# Engineering a minibinder against LptE

The target is the LPS-assembly lipoprotein LptE from Pseudomonadota.

Target sequence: MARRRTLFGAALTAPLFTACGFALRKPPKFAFRSIALAMPATSTLGTELRRQLEGTGSVQVITDPAQLGKAEAVLESPGDVRERVVVSVTATGEVRELTLRIRFSFRLRTADGRELLPMSEITRQIDQSYAESAALSKEQEGLMLYQNMQSDIVQQVMRRLATAHL

Starting binder sequence: NDDEDEEDRIMYFFLRGIRQQLQFAIQDLEEDEDGDEDELDILKQMLHFVNFMIELLEWRARQQ

Structure prediction before any mutation:
Amino acid sequence: MARRRTLFGAALTAPLFTACGFALRKPPKFAFRSIALAMPATSTLGTELRRQLEGTGSVQVITDPAQLGKAEAVLESPGDVRERVVVSVTATGEVRELTLRIRFSFRLRTADGRELLPMSEITRQIDQSYAESAALSKEQEGLMLYQNMQSDIVQQVMRRLATAHL
Amino acid sequence: NDDEDEEDRIMYFFLRGIRQQLQFAIQDLEEDEDGDEDELDILKQMLHFVNFMIELLEWRARQQ
């Protein structure tokens, strides 16, 4: 009776300790323990990226321009560019179809300027049907589409950062 | 198009001018025995970002 309860309790805690030991033996998710984000403070993509990086619990994020040189890695970007391109119009000139696009260019370097990841650009786009009779709901849909594309870009950036080596 | 190319060309020359000014400021600060190491570090990070912007414009030109 007592031996079975003791073994059961030990069995439940052993997997947790094994998982922690296993995780400690794997390479870190990122090769760096600190990263500076050298990009516009007004970027919602940058804000989401900061939150995702902080959420890993394994990397310190530096956004203060005066402190960028203290990070092991520095991500540089001019911010994302958002485009709303009319694809088609009705016979009366009203918008019928849009392409919504985000482009995000970035590079990763060390504080002293050594390249960790080369310059690259991530583009996401999606087509949206539009109607003036539903303009309010279509504008709200567009905001959600941009947010979804932004989040996908952030996840792609996270994956690329995980490939970097000091 | 011609308008985007002209804007990129103007920005390119402007950034090269800024790079030169940063390079001079860094050199002056490195030669100063009383130079502030924190100011030097900030200038070097600014130089890295300016170089990044120049490289980005060069990269975009190659994609066309």

The structures and binding effects described here, however plausible, are computed predictions rather than measurements.

## Mutant 1: positions 48, 52 and 55

Changing binder histidine 48 to leucine, phenylalanine 52 to leucine and glutamate 55 to aspartate is predicted to reduce affinity. All three sit on the binder's second helix. In the starting design, His48 rests against target Arg109, Glu55 forms a salt bridge with target Arg107, and Phe52 covers target Glu76, Ser77, Pro78, Phe106, Arg107 and Met119.

The mutant cannot be placed reliably on LptE. Losing a broad ring and shortening an acidic side chain could both matter, but their effects cannot be separated. The starting design is retained.

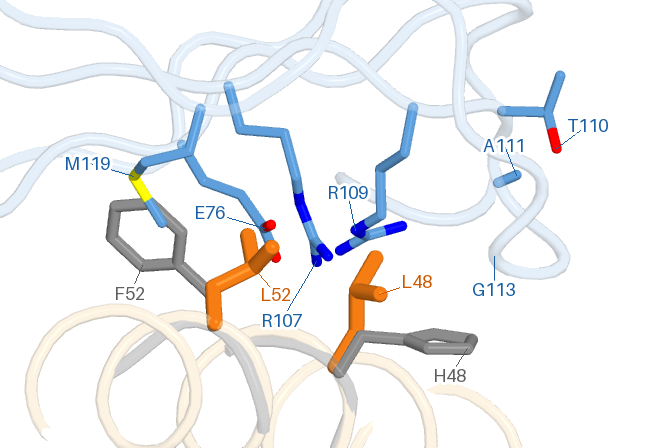
Leu48 and Leu52 are overlaid on the earlier pose near target Glu76, Arg107, Arg109 and Met119, with old side chains gray, new ones orange and target residues blue. Each close-up shows one of several predicted models, with close polar atoms joined by dashes; the text counts only contacts that most of the models share.

## Mutant 2: positions 49 and 53

With phenylalanine 49 changed to valine and methionine 53 to arginine, predicted affinity falls relative to the starting design. Binder Phe49 lies against target Ala38 and Glu76, and binder Met53 against target Pro78. The new contacts are uncertain, but valine is shorter and less suited to a helix, while arginine brings charge to a nonpolar contact. Either could be responsible, and neither is kept.

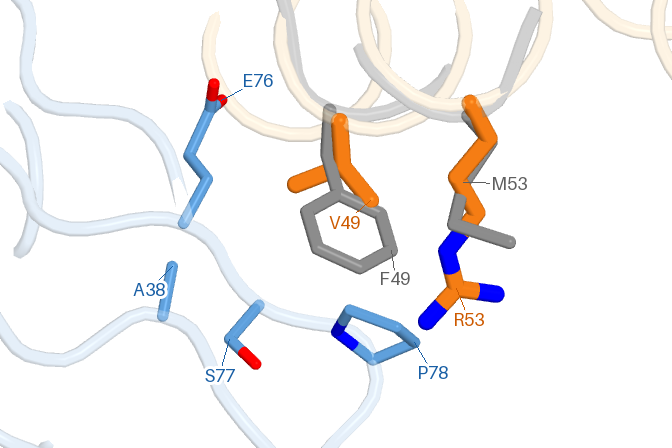
Val49 and Arg53 are overlaid on the earlier pose beside target Ala38, Glu76, Ser77 and Pro78.

## Mutant 3: position 48

Switching histidine 48 to arginine is expected to leave the design a weaker binder. The histidine contacts target Arg109, so a positive charge here may be repelled in this setting, although no dependable binding arrangement emerges to show it. The starting design remains the best design so far.

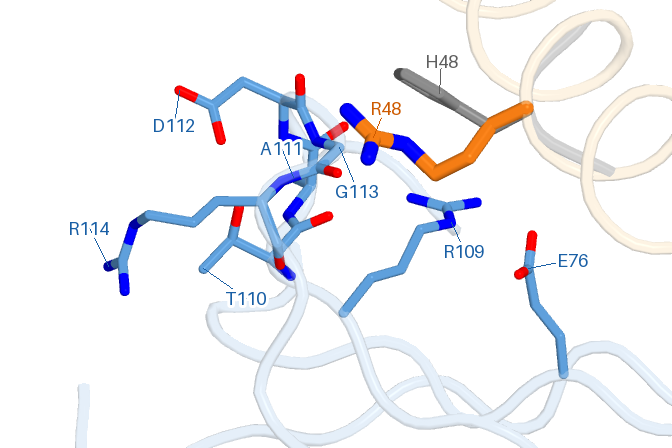
Arg48 replaces histidine on the earlier pose, near target Glu76, Arg109, Ala111 and Gly113.

## Mutant 4: position 24

The substitution of phenylalanine 24 to leucine is predicted to be affinity-enhancing. This position is on the binder's first helix, and neither side chain makes lasting contact with LptE. Elsewhere, binder Glu55 now approaches the similarly charged target Glu115, which is hardly an advantage. The contacts do not explain the gain, but Leu24 is carried forward.

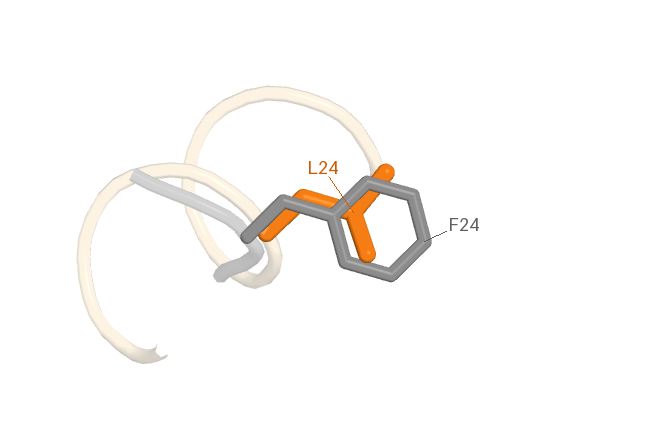
Leu24 replaces phenylalanine, with no target residue near enough to be drawn.

## Mutant 5: positions 48, 49 and 56

For the mutant combining histidine 48 to arginine, phenylalanine 49 to tyrosine and leucine 56 to tyrosine, predicted affinity rises sharply over the best design so far.

Binder Tyr49 keeps the contact with target Ala38, gives up those with target Glu76, and hydrogen-bonds to the backbone of target Ser77, as its added hydroxyl allows. Binder Tyr56 lies where leucine did, against target Pro78, Ser105 and Met119, but offers a broader surface. Binder Arg48 hydrogen-bonds to the backbone of target Ala111, despite the nearby charge of target Arg109. Elsewhere, binder Trp59 gains contact with target Ser120, while binder Gln45 loses its contact with target Gly69 and its hydrogen bonds to target Arg109 and Ala111.

Since Arg48 alone is unfavorable in mutant 3, the tyrosines are plausible contributors, but the gain can be assigned only to the combination. All three substitutions are carried forward.

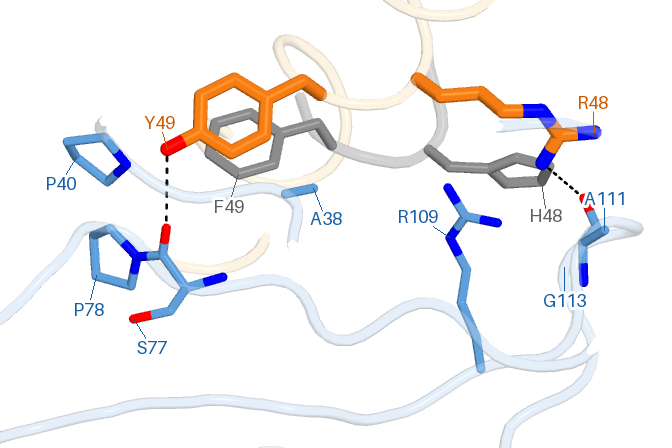
The new Arg48 and Tyr49 are shown with target Ala38, Ser77, Arg109 and Ala111.

## Mutant 6: position 52

Changing phenylalanine 52 to asparagine is expected to make a much weaker binder. In the best design so far, the ring spans Glu76, Ser77 and Arg107 on the target's strands and Pro78 and Met119 in its loops. Small, polar asparagine probably cannot cover this surface, and the mutant has no well-defined position on LptE. Phe52 stays.

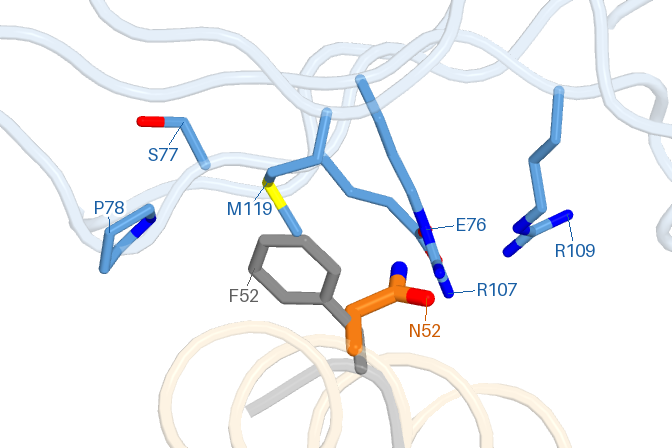
Asn52 is overlaid on the earlier pose among target Glu76, Ser77, Pro78, Arg107 and Met119.

## Mutant 7: positions 4, 49 and 52

Together, glutamate 4 to serine, tyrosine 49 to tryptophan and phenylalanine 52 to leucine are predicted to be strongly affinity-reducing. Binder Glu4, on the first helix, lies near target Glu83, so serine might relieve some repulsion. However, tryptophan lacks the hydroxyl that reaches target Ser77, and leucine removes the ring at position 52. The modelled complex is too uncertain to distinguish these effects, and the set is dropped.

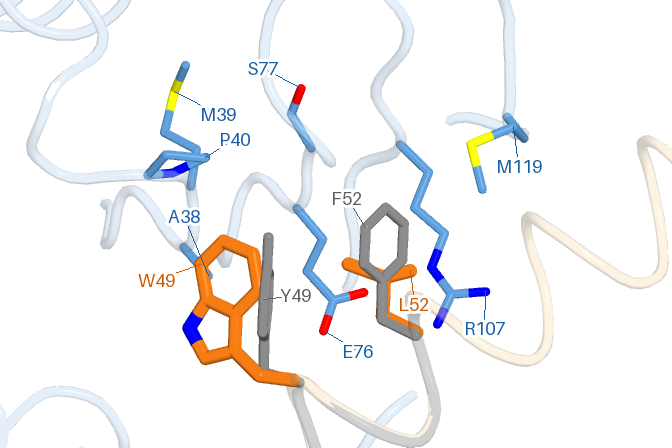
Trp49 and Leu52 are overlaid on the earlier pose near target Ala38, Glu76, Ser77 and Arg107.

## Mutant 8: positions 52, 55 and 56

With phenylalanine 52 changed to tyrosine, glutamate 55 to tyrosine and tyrosine 56 to threonine, computed affinity falls steeply. No reliable placement is found, so any explanation rests on the old contacts. The mutant adds a hydroxyl to a closely packed ring, removes the charge paired with target Arg107, and shrinks the side chain covering target Pro78, Ser105 and Met119. Each may contribute, and none is kept.

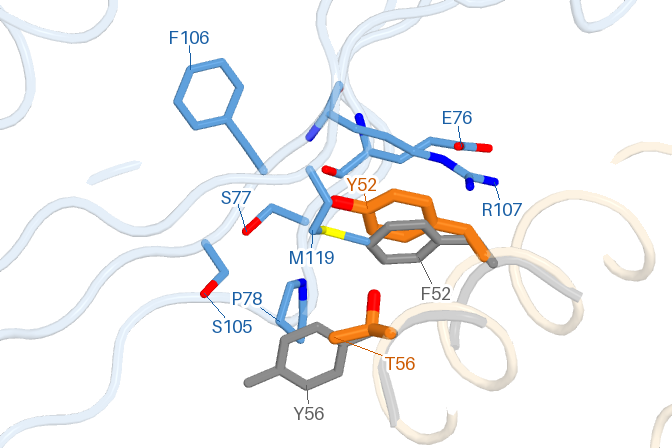
Tyr52 and Thr56 are overlaid on the earlier pose beside target Pro78, Ser105, Arg107 and Met119.

## Mutant 9: position 52

Switching phenylalanine 52 to leucine by itself is expected to leave a far weaker binder. This isolates a substitution present in mutants 1 and 7, and it alone suffices to make the binding mode uncertain. Hydrophobicity is apparently not enough: branched leucine probably cannot match a flat ring against target Glu76, Pro78 and Arg107. Phenylalanine is retained.

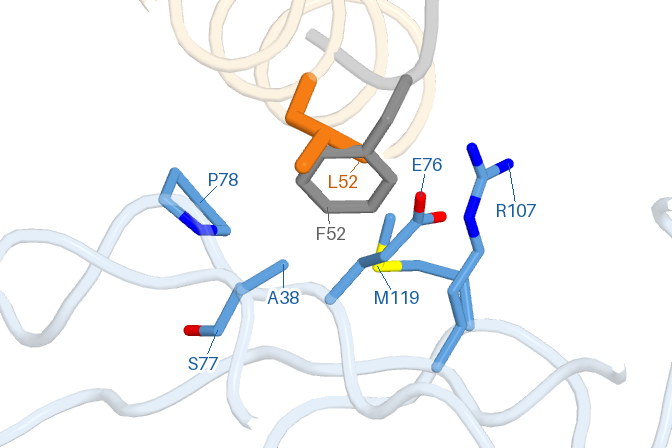
Leu52 replaces phenylalanine near target Glu76, Ser77, Pro78, Arg107 and Met119.

## Mutant 10: position 52

The prediction for phenylalanine 52 to tryptophan is a large reduction in affinity. Tryptophan is aromatic too, yet the mutant finds no convincing fit on LptE. Its fused rings may be too bulky for the space between target Pro78, Arg107 and Met119. The substitution is discarded.

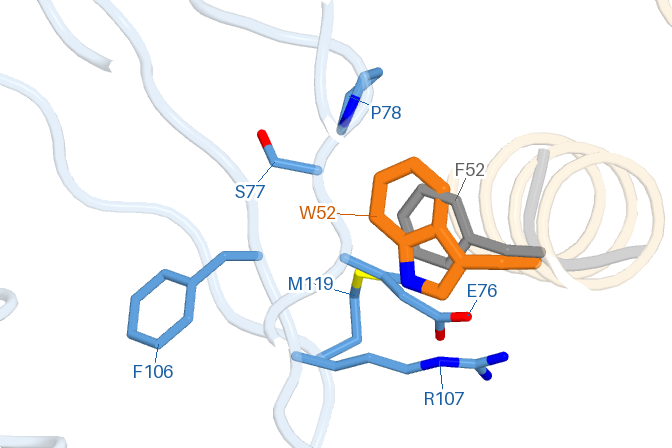
Trp52 is overlaid on the earlier pose among target Glu76, Pro78, Phe106, Arg107 and Met119.

## Mutant 11: position 52

For the phenylalanine 52 to histidine mutant, predicted affinity drops far below that of the best design so far. Its contacts cannot be assigned with confidence. Histidine is flat but smaller and more polar than phenylalanine, which suggests that this target patch selects for size, shape and nonpolar character together. Phe52 again stays.

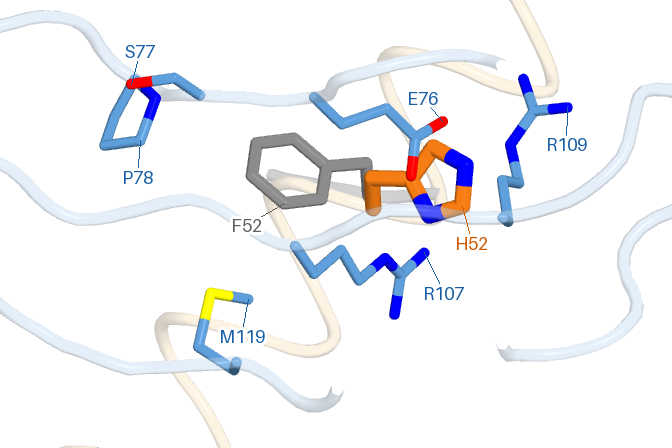
His52 is overlaid on the earlier pose near target Glu76, Pro78, Arg107 and Met119.

## Mutant 12: positions 48 and 56

Changing arginine 48 to lysine and tyrosine 56 to aspartate is expected to weaken binding greatly. Lysine keeps the positive charge near target Arg109 but may not reproduce the hydrogen bond to target Ala111. Aspartate puts a short, charged group where a ring covers target Pro78 and Met119. Both explanations are tentative because the mutant's placement is unresolved, and neither substitution is kept.

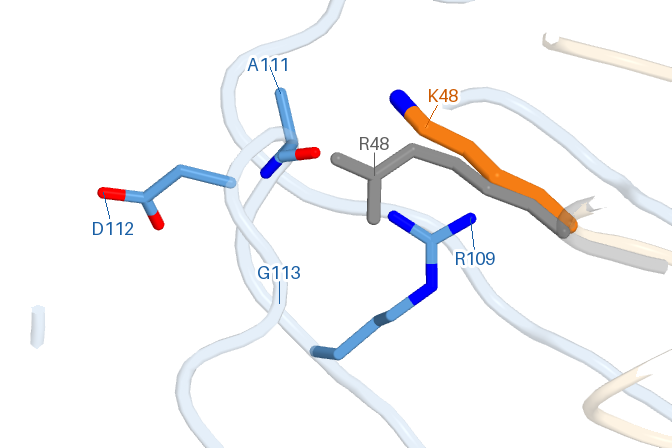
Lys48 replaces arginine on the earlier pose, beside target Arg109, Ala111, Asp112 and Gly113.

## Mutant 13: positions 48 and 56

The pairing of arginine 48 to glutamine with tyrosine 56 to phenylalanine is predicted to be roughly affinity-neutral. Binder Gln48 loses the hydrogen bond to target Ala111 and only grazes target Glu76 and Arg109, but it also removes a repulsion. Binder Phe56 preserves the packing against target Pro78, Ser105 and Met119, and binder Tyr49 gains contact with target Met39.

Unless opposing effects cancel, neither the arginine at 48 nor the hydroxyl at 56 is essential. The best design so far is unchanged.

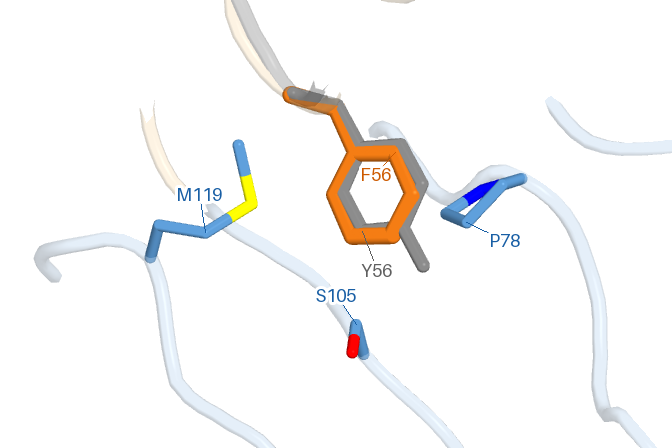
Phe56 replaces tyrosine beside target Pro78, Ser105 and Met119.

## Mutant 14: position 16

For the arginine 16 to lysine mutant, computed affinity stays about level. Neither side chain engages LptE consistently from this position on the binder's first helix, and the charge is conserved, which probably explains the indifference. Arg16 is retained.

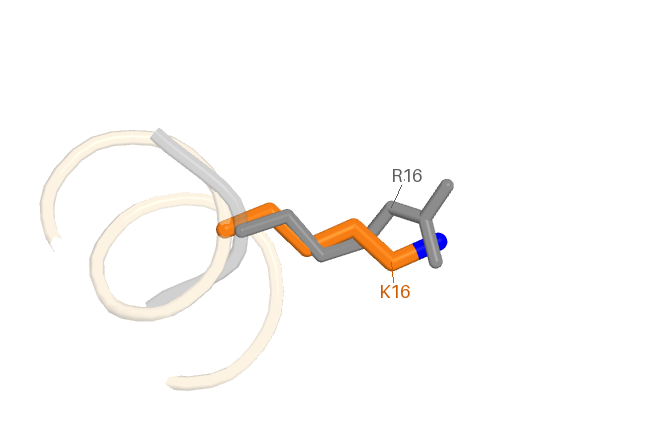
Lys16 replaces arginine, with no target residue close enough to appear.

## Mutant 15: positions 4, 52 and 56

Changing glutamate 4 to tyrosine, phenylalanine 52 to glycine and tyrosine 56 to methionine is expected to produce a much weaker binder. The binder shifts on LptE, and Gly52 only brushes target Glu76 and Arg107. Binder Met56 keeps the tyrosine's partners and extends to target Glu76, Phe106 and Arg107. Binder Tyr4 lies against target Val81, Glu83 and Arg103, hydrogen-bonding to the last.

Binder Gln45 moves from target Leu68 to Ala66 and the Gly69 backbone, while binder Tyr49 meets target Pro65 and loses its hydrogen bond to target Ser77. The new contacts apparently fail to repay the losses, and glycine may also destabilize the helix. The set is dropped.

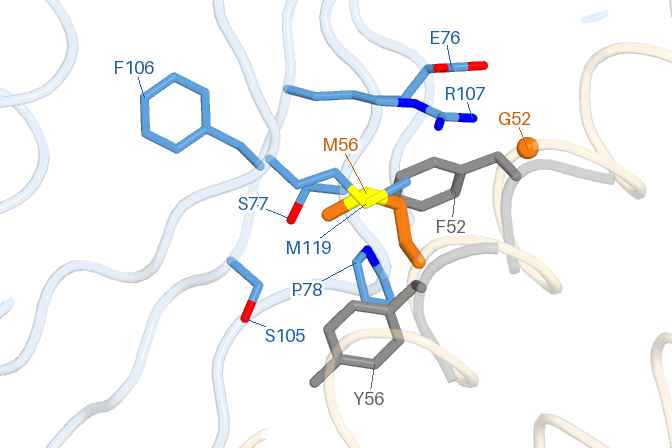
The new Gly52 and Met56 are shown with target Glu76, Pro78, Ser105, Arg107 and Met119.

## Mutant 16: position 55

Alone, glutamate 55 to tyrosine is predicted to be affinity-reducing. The tyrosine settles against target Arg107 and Met119, but the salt bridge to Arg107 is gone. Charge pairing seems to be worth more here than added packing, and Glu55 stays.

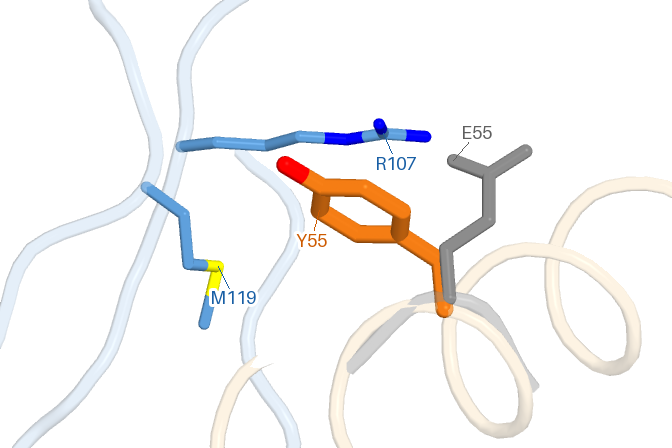
Tyr55 replaces glutamate next to target Arg107 and Met119.

## Mutant 17: positions 41 and 60

With aspartate 41 changed to glutamate and arginine 60 to lysine, predicted affinity rises above the best design so far. Both substitutions conserve charge on the binder's second helix. Asp41 has no persistent partner on LptE, whereas the longer Glu41 just reaches Ala66 and Gly69 in a target helix. Binder Lys60, like the arginine, sits near the positive target Arg103.

These small contact changes explain little, although glutamate's greater preference for helices may help. Both substitutions are carried forward.

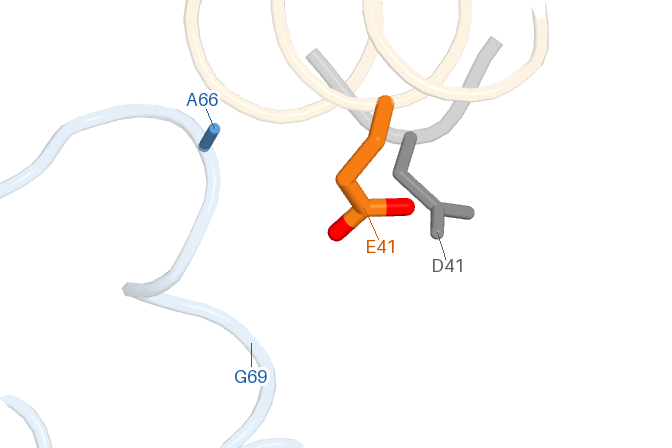
Glu41 replaces aspartate near target Ala66 and Gly69.

## Mutant 18: positions 4, 53 and 56

Switching glutamate 4 to aspartate, methionine 53 to glutamine and tyrosine 56 to leucine is expected to leave a far weaker binder. In the best design so far, Glu4 forms a salt bridge with target Arg103, which the shorter aspartate may not reach. Glutamine is a more polar neighbor for target Pro78, and leucine removes the ring beside target Met119. With no trustworthy arrangement for the mutant, the cause remains open, and none of the three is kept.

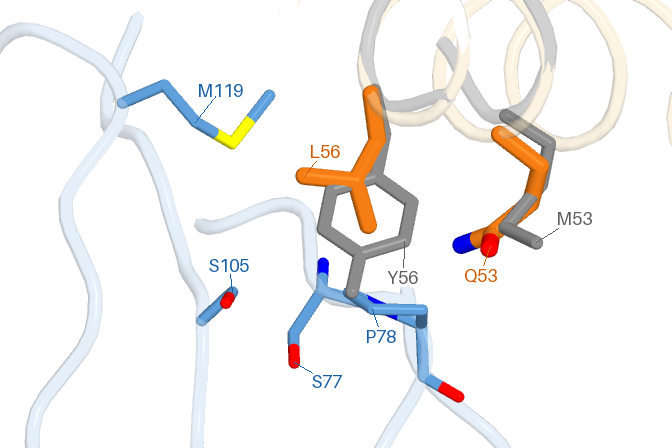
Gln53 and Leu56 are overlaid on the earlier pose near target Ser77, Pro78, Ser105 and Met119.

## The resulting design

The best design overall is mutant 17, which differs from the start by Leu24, Glu41, Arg48, Tyr49, Tyr56 and Lys60. Its interface is modelled with confidence, and it is predicted to bind far better than the starting design.

Final binder sequence: NDDEDEEDRIMYFFLRGIRQQLQLAIQDLEEDEDGDEDELEILKQMLRYVNFMIEYLEWKARQQ

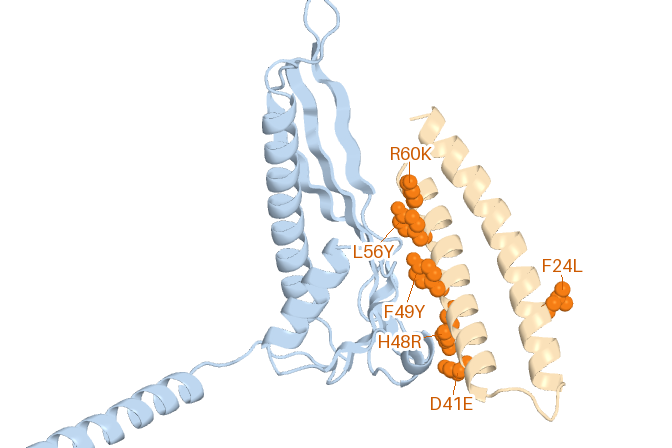
The whole final complex is shown with LptE in pale blue, the binder in pale orange and the side chains that differ from the start as orange spheres.

## What LptE wants from a binder

The predictions favor a helix that lays aromatic side chains across the target's strands and neighboring loops. At its center, binder position 52 needs phenylalanine against the target patch around Pro78, Arg107 and Met119. Asparagine, leucine, tryptophan and histidine each carry a large predicted cost.

On either side, the favored combination has Tyr49 hydrogen-bonding to the backbone of target Ser77, and a ring at position 56 over target Pro78, Ser105 and Met119. Tyrosine, and apparently phenylalanine, suits position 56. These preferences are less certain because neither position is changed alone. Position 55 favors glutamate over tyrosine as the partner for target Arg107.

Binder Ile42, Gln45, Met53 and Trp59 complete the packing, and Glu4 pairs with target Arg103, though their individual worth is untested. Position 48 appears to depend on its neighbors, and substitutions away from the interface, such as Leu24, can also help. The predictions argue against replacing Phe52 or giving up the Glu55 salt bridge and, more tentatively, against polar residues at position 53 and small or charged ones at position 56.